The starting design is a 71-residue helical minibinder that lays its second and third helices against an HMA domain-containing protein from Betaproteobacteria. All structures and effects described here are computed, not measured.

Target sequence: MKKLNTLLASVTLAAFFTAPAFAAPKTIQIGLDGLVCAFCAQGVEKKMKSQAATDKVFVSMEKKVAVVALKDGQDIADATIKAEITDAGYVVTSIARSEESFDVLTKKIKAGK

Starting design: SHSHALSRRIRRELEREYDRVRDRKFRRGEAFTWRDMARPFDRVFDRYPGLSEDERDDAYDLAWDMFERRR

Backbone model:
């Protein structure tokens, strides 16, 4: 039987590594597959608006993305996003969080036409 | 009112498309989702090109509510 008593009580540098600041995201951009018509966008919009954390939703059929504006300090788990979109019959191809505002991000998407 | 008459006519057509697609998916052992209704419902609305913006929004909400309630 071996007992290792490690007396490393002298580690005073642990506080020097700043913990990463978790900036609360403002938006989630969701890549989508299967959007071919107006009813496709409505299904995604309805699913994402059912989430308590959702403020606003924008769906682009042309760009195959949804943008969700989050309420202050709130988020939506990736698993929840995938489950809701799958239940509507679509596929999530990507999920990206951003500190960019909903208006800035959706203007960029519209302008890329 | 005319909006009630429109709602009843569109509802009957949406119900027929819902039943047709659901029955086909069931016979094939396939999952039935909102995505399967997107084209069939869009074809119903193509028969109503004179809808106002409000009438279109109401019809989309009707189609969604019918799908969710009947699943």
């Amino acid at each position: 039987m071996k007992k290792l008593n490690t007396l490393l009580a002298s580690v005073t540098l642990a506080a020097f590594f700043t913990a990463p600041a978790f900036a609360a995201p403002k938006t989630i951009q969701i890549g989508l597959d299967g959007l071919v018509c107006a009813f496709c966008a409505q299904g995604v919009e309805k699913k994402m608006k059912s989430q308590a954390a959702t403020d606003k939703v924008f769906v682009s059929m042309e760009k195959k993305v949804a943008v969700v504006a989050l309420k202050d300090g709130q988020d939506i788990a990736d698993a929840t996003i995938k489950a809701e979109i799958t239940d509507a019959g679509y596929v999530v191809t990507s999920i990206a969080r951003s500190e960019e505002s909903f208006d800035v991000l959706t203007k960029k998407i519209k302008a890329g036409k | 009112s005319h909006s009630h008459a429109l709602s009843r006519r569109i509802r009957r057509e949406l119900e027929r498309e819902y039943d047709r697609v659901r029955d086909r998916k069931f016979r094939r052992g396939e999952a039935f989702t909102w995505r399967d209704m997107a084209r069939p419902f869009d074809r119903v609305f193509d028969r109503y090109p004179g809808l106002s913006e409000d009438e279109r929004d109401d019809a989309y909400d009707l189609a969604w509510d019918m799908f969710e309630r009947r699943r």

The target's F39 sits at the center of the interface, surrounded by the binder's W34, A38, F41, F45, Y60 and A63. To one side, the binder's T33 and R35 meet the target loop around G89. Elsewhere, its W64 lies across the target's G43, K46 and K47, while D61 and R71 form salt bridges with the target's K46 and D87. Each step alters the baseline, the best design so far, and all replacements are in the binder.

Against the baseline, R35A is predicted to leave binding about unchanged. This helix 2 residue loses its hydrogen bond to the target's G89 backbone, but alanine keeps the main-chain bond to A88 and the packing on G89 and Y90. The backbone seems to matter more than the long side chain. The baseline stays.

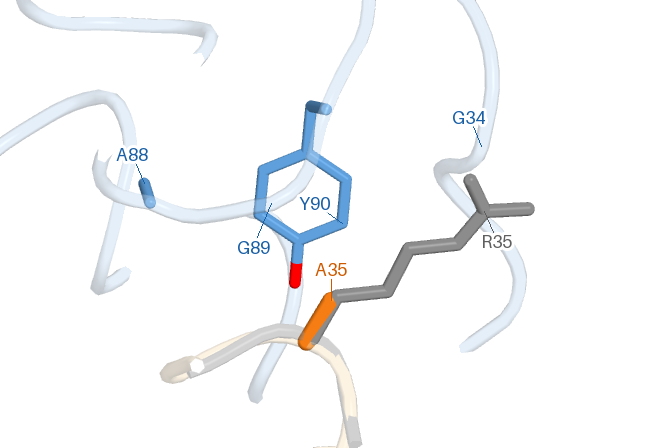
R35A beside the target's A88, G89 and Y90, with the old side chain gray, the new one orange and target residues blue. Here and below, any dashes link polar atoms that lie close in one sampled model; the text follows the consensus of the predictions, so the two can differ.

In the next step, I10V/K25A/F32Y raises predicted binding greatly. These positions, two in helix 1 and one in the following loop, have no steady target contact before or after. Elsewhere, the binder's T33, W34 and M37 gain packing on the target's D87, Q42 and F39, respectively, while F45 leaves F39, and Y60 and W64 each lose a contact. The binder may be settling differently, though no single replacement can be credited. All three enter the baseline.

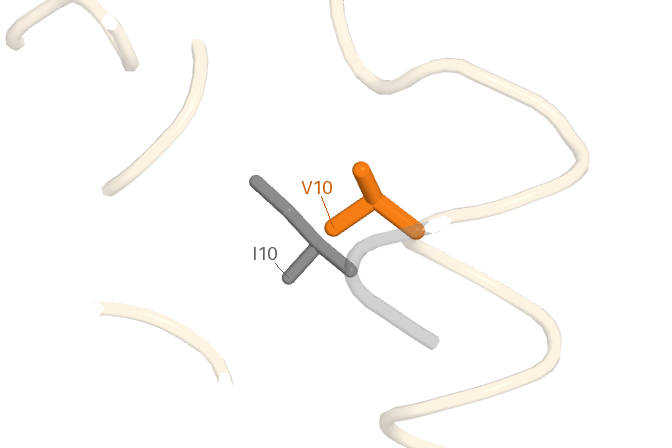
I10V, with no target residue close enough to draw.

The computed effect of W34V/W64Q/F67R is strongly unfavorable, and no reliable pose emerges. In the baseline, W34 bonds to the target's F39 backbone and packs on F39, Q42, G43 and A88. W64 covers the target's K46, K47 and S50, while F67 only grazes K47 and D87. Losing two broad indole rings is a plausible cause, although the three changes cannot be separated. The set is dropped.

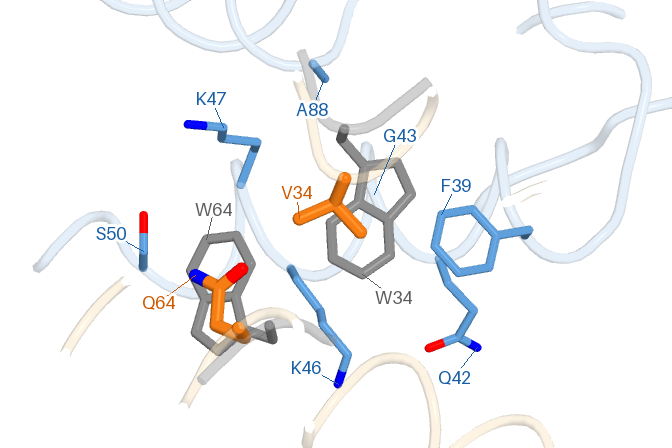
W34V and W64Q, laid onto the earlier pose near the target's F39, G43, K46 and K47.

F41M/D61Q/A63L is predicted to make a much poorer binder than the baseline. M41 still packs on the target's F39, but L63 loses alanine's contact with that ring, and Q61 reduces the salt bridge with the target's K46 to a hydrogen bond. The binder's W34 also loses its bond to the F39 backbone. Leucine may be too bulky here, or the lost charge may matter. None of the three is kept.

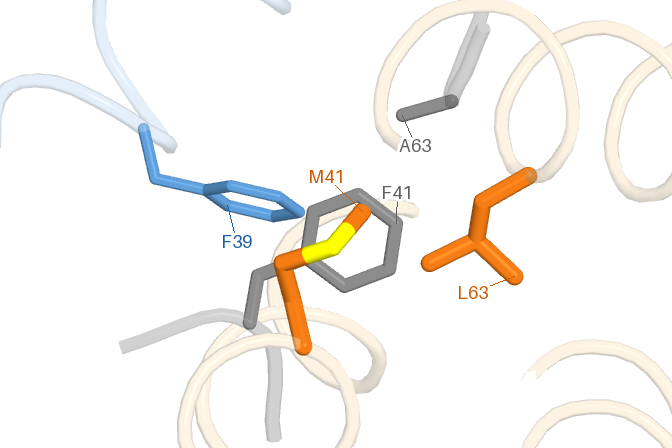
F41M and A63L around the target's F39.

Here F45A raises modelled binding. The helix 2 phenylalanine had no steady target contact in the baseline, and alanine only brushes the target's F39. The gains lie nearby: the binder's A38 packs on the target's C40, and its D42 packs on C37 and bonds to the target's A38 backbone. The packing gained earlier by the binder's T33, W34 and M37 is lost. Removing the ring probably lets helix 2 settle against the target's two cysteines. F45A joins the baseline.

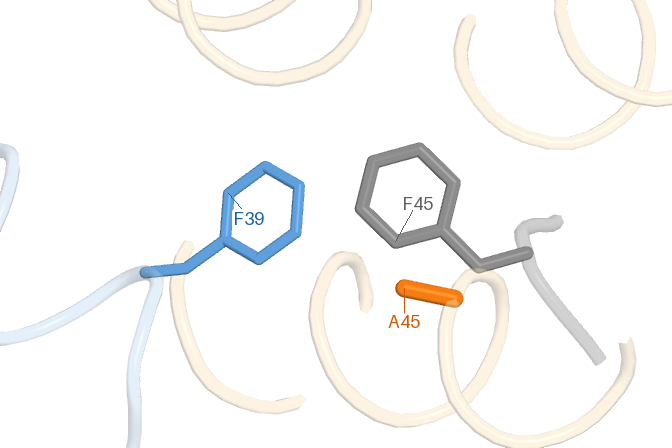
F45A next to the target's F39.

For A63G, the predicted effect is sharply unfavorable. Glycine lacks the methyl group that rested on the target's F39, and the new contacts of the binder's A38 and D42 disappear too. Fresh contacts from its Y18, M37 and R70 do not compensate. That methyl probably helps seat the ring, and glycine may also loosen helix 3. Alanine stays.

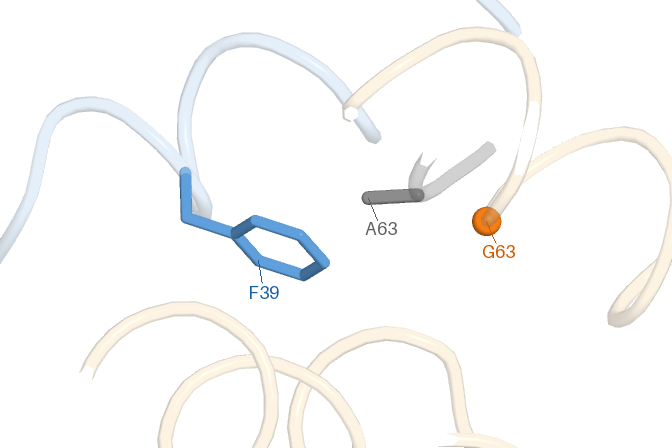
A63G next to the target's F39.

Compared with the baseline, M37F/D57E/A63G is expected to bind far less well. F37 gains packing on the target's F39 and E57 grazes Q42, but G63 again loses F39, and helix 2 loses contacts with the target's C37, C40 and Y90. Since A63G alone brings a large decline, it could account for this one. The variant is set aside.

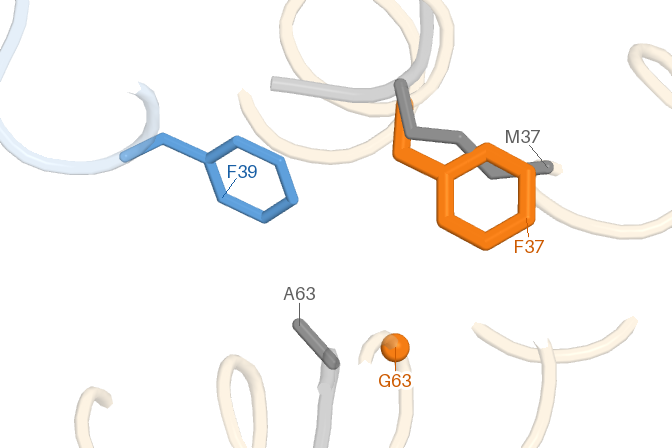
M37F and A63G around the target's F39.

D42I/A59I/W64Q lowers predicted binding steeply, leaving no dependable pose. Isoleucine cannot make the side-chain hydrogen bond that aspartate offers the target's A38 backbone, and I59 adds bulk where alanine just reached the target's F39. Q64 removes the ring lying over its G43, K46 and K47. Any of these could contribute, and the baseline is retained.

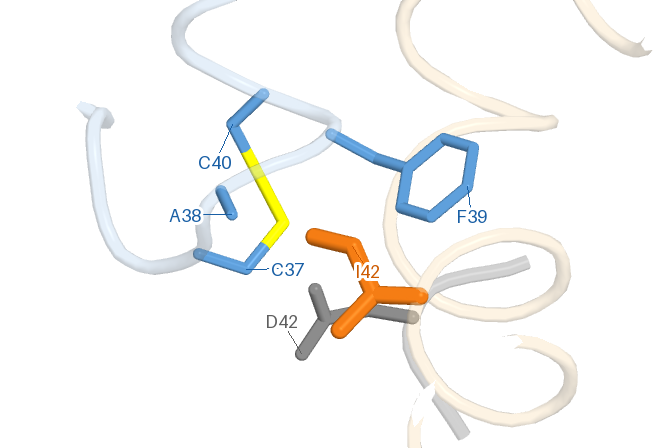
D42I, laid onto the earlier pose beside the target's C37, A38, F39 and C40.

The modelled effect of S3Y is markedly unfavorable. Neither residue makes steady contact with the target from this N-terminal position. The binder's R35 loses its bond to the target's G89 backbone, but R35A gave that up at no apparent cost, so the contacts do not explain the result. Serine remains.

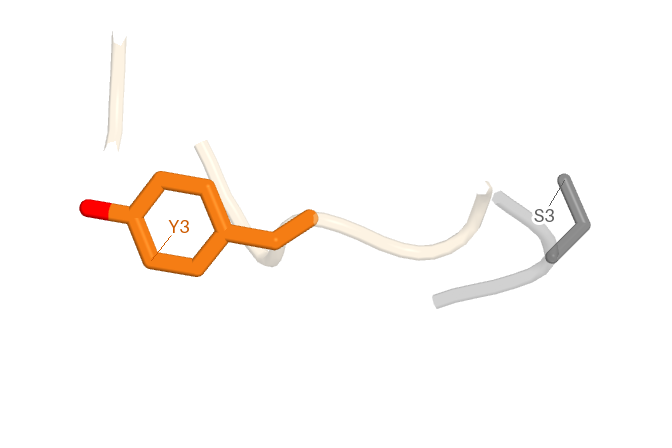
S3Y, with the old binder laid onto the new pose and no target residue within drawing range.

Against the baseline, T33V/R35E/A63L is predicted to give a far weaker binder, with no trustworthy pose. T33 had packed on the target's G89, R35 on G89 and Y90, and A63 on F39. Alanine was tolerated at 35, but glutamate brings a negative charge toward backbone carbonyls and the target's D87, which may be less welcome. Leucine at 63 is again a suspect. The set is discarded.

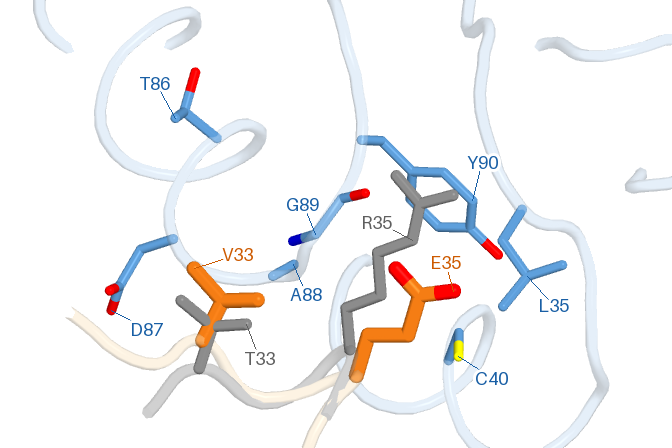
R35E and T33V beside the target's D87, A88, G89 and Y90.

Here D54E keeps predicted binding roughly steady. Neither side chain has a lasting target contact from this spot in helix 3, and the extra methylene preserves the charge. The baseline keeps aspartate.

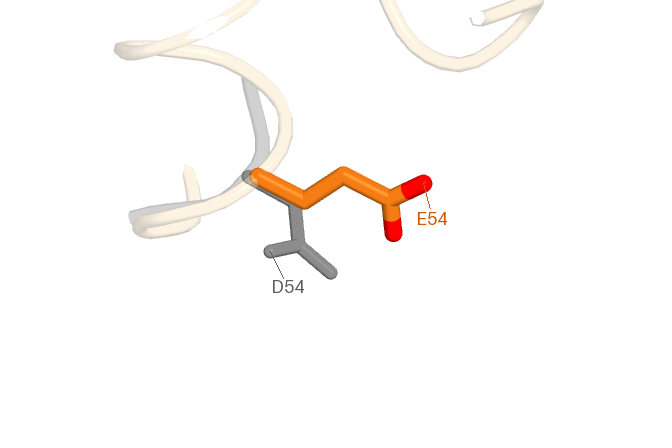
D54E, with no target residue near enough to show.

R71A has a strongly unfavorable computed effect, and the binder can no longer be placed with confidence. The C-terminal arginine had formed a salt bridge with the target's D87, despite lying near the like charge of K47. Alanine removes both the charge and the reach, either of which might help position this end of the binder. R71 stays.

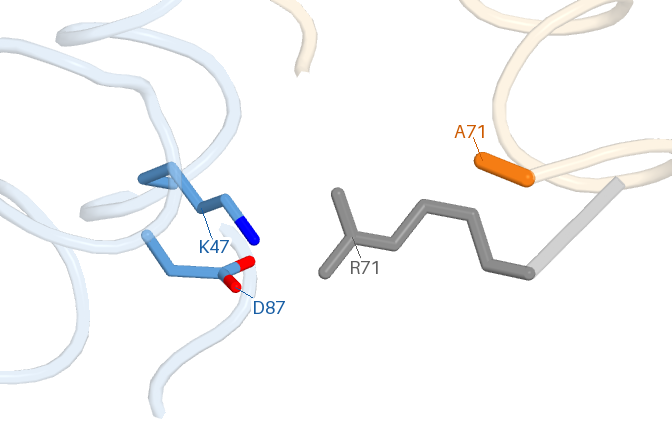
R71A, laid onto the earlier pose near the target's K47 and D87.

Y60T is predicted to leave the binder well below the baseline. From helix 3, tyrosine spans the target's A38, F39 and Q42, whereas threonine reaches only the last two. Helix 2 also loses packing on the target's C37, C40 and Y90, suggesting that the large ring supports the fit of both helices. Tyrosine is retained.

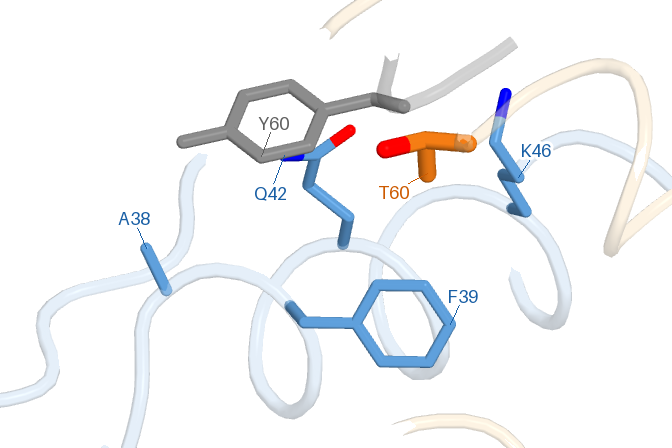
Y60T beside the target's A38, F39, Q42 and K46.

With A38E, expected binding falls sharply and no convincing pose remains. The binder's alanine fits closely against the target's F39 and C40. Glutamate probably crowds this spot and buries a charge without a partner. It is not adopted.

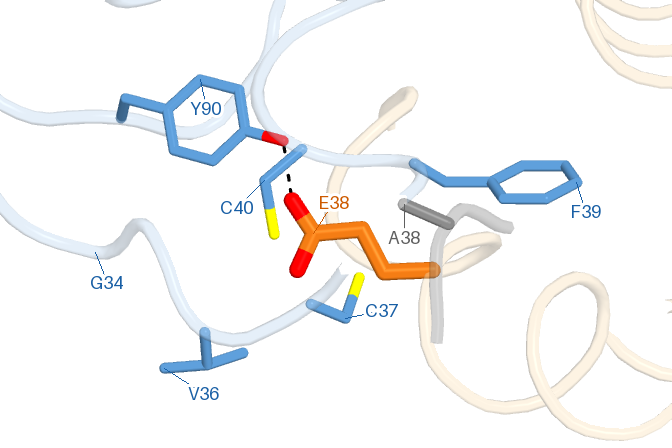
A38E among the target's V36, C37, F39, C40 and Y90.

The predicted effect of D42V is also heavily unfavorable, with the pose left uncertain. Aspartate packs on the target's C37 and F39 and bonds to its A38 backbone. Valine has no polar side-chain atoms, and its branched shape suits a helix poorly, so either feature may be responsible. D42 stays.

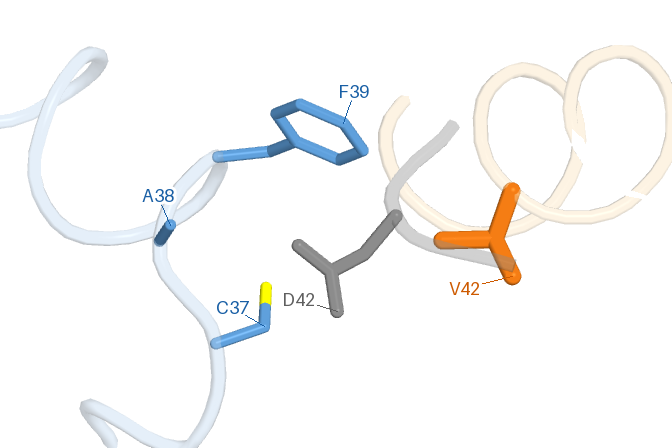
D42V beside the target's C37, A38 and F39.

Relative to the baseline, F26E/M37F/D57E is predicted to make a better binder. These positions, one in each helix, have no steady target contact before or after. The binder's T33 regains the target's D87 while R71 loses its salt bridge there, so that bridge alone may not explain the cost of R71A. The contacts offer no clear reason for the gain. M37F and D57E also accompanied A63G earlier, which strengthens the case against that glycine. All three replacements are carried forward.

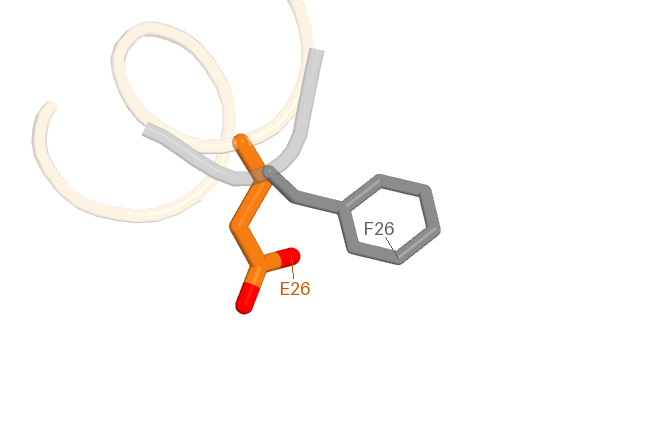
F26E, with no target residue close enough to draw.

Here A38L/Y60S/W64Y lowers modelled binding greatly and yields no reliable pose. Leucine adds bulk where alanine met the target's F39 and C40, serine removes the ring spanning its A38, F39 and Q42, and tyrosine offers less surface than tryptophan to G43, K46 and K47. The first two echo earlier single replacements, but the cost cannot be apportioned. The baseline stands.

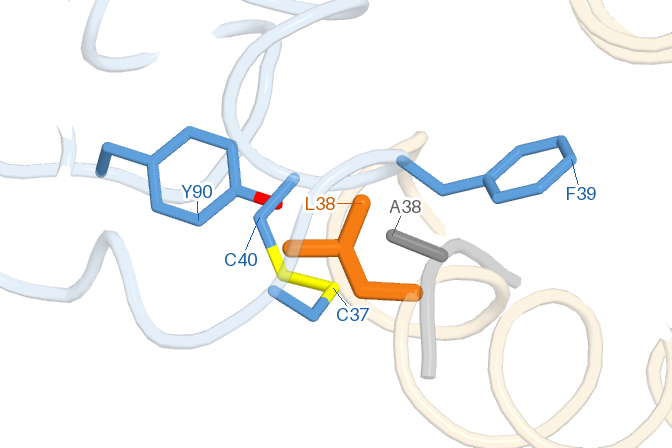
A38L, laid onto the earlier pose near the target's C37, F39, C40 and Y90.

The best design overall carries I10V/K25A/F26E/F32Y/M37F/F45A/D57E. It has a confidently modelled interface and is predicted to bind far better than the start.

Final design: SHSHALSRRVRRELEREYDRVRDRAERRGEAYTWRDFARPFDRVADRYPGLSEDEREDAYDLAWDMFERRR

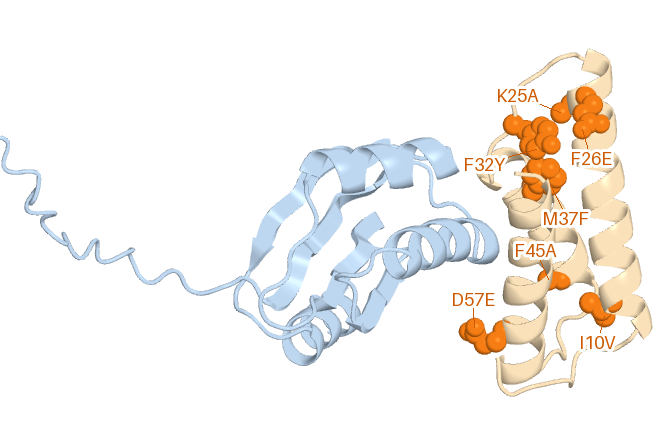
The final complex, with the target pale blue, the binder pale orange and side chains that differ from the start as orange spheres.

The predictions favor a binder that encloses the target's F39 with a mixture of large and small side chains. Aromatic W34, F41 and Y60 supply broad surfaces, while alanines at 38, 45 and 63 appear to leave room for a close fit. Beside the target's C37 and C40, the binder's R39 adds packing and its D42 bonds to the neighboring backbone. On the flanks, the favored design keeps W64 and D61 against the target's lysines, the backbone of residue 35 against A88, and arginine at 71. Among these, the evidence for W34, F41, D61 and W64 comes only from combined replacements.

The predictions disfavor glutamate at 38, valine at 42, a smaller residue at 60, glycine at 63 and alanine at 71, and probably leucine at 38 or 63 as well. Positions without target contact also deserve attention, since changing them can shift predicted binding substantially in either direction.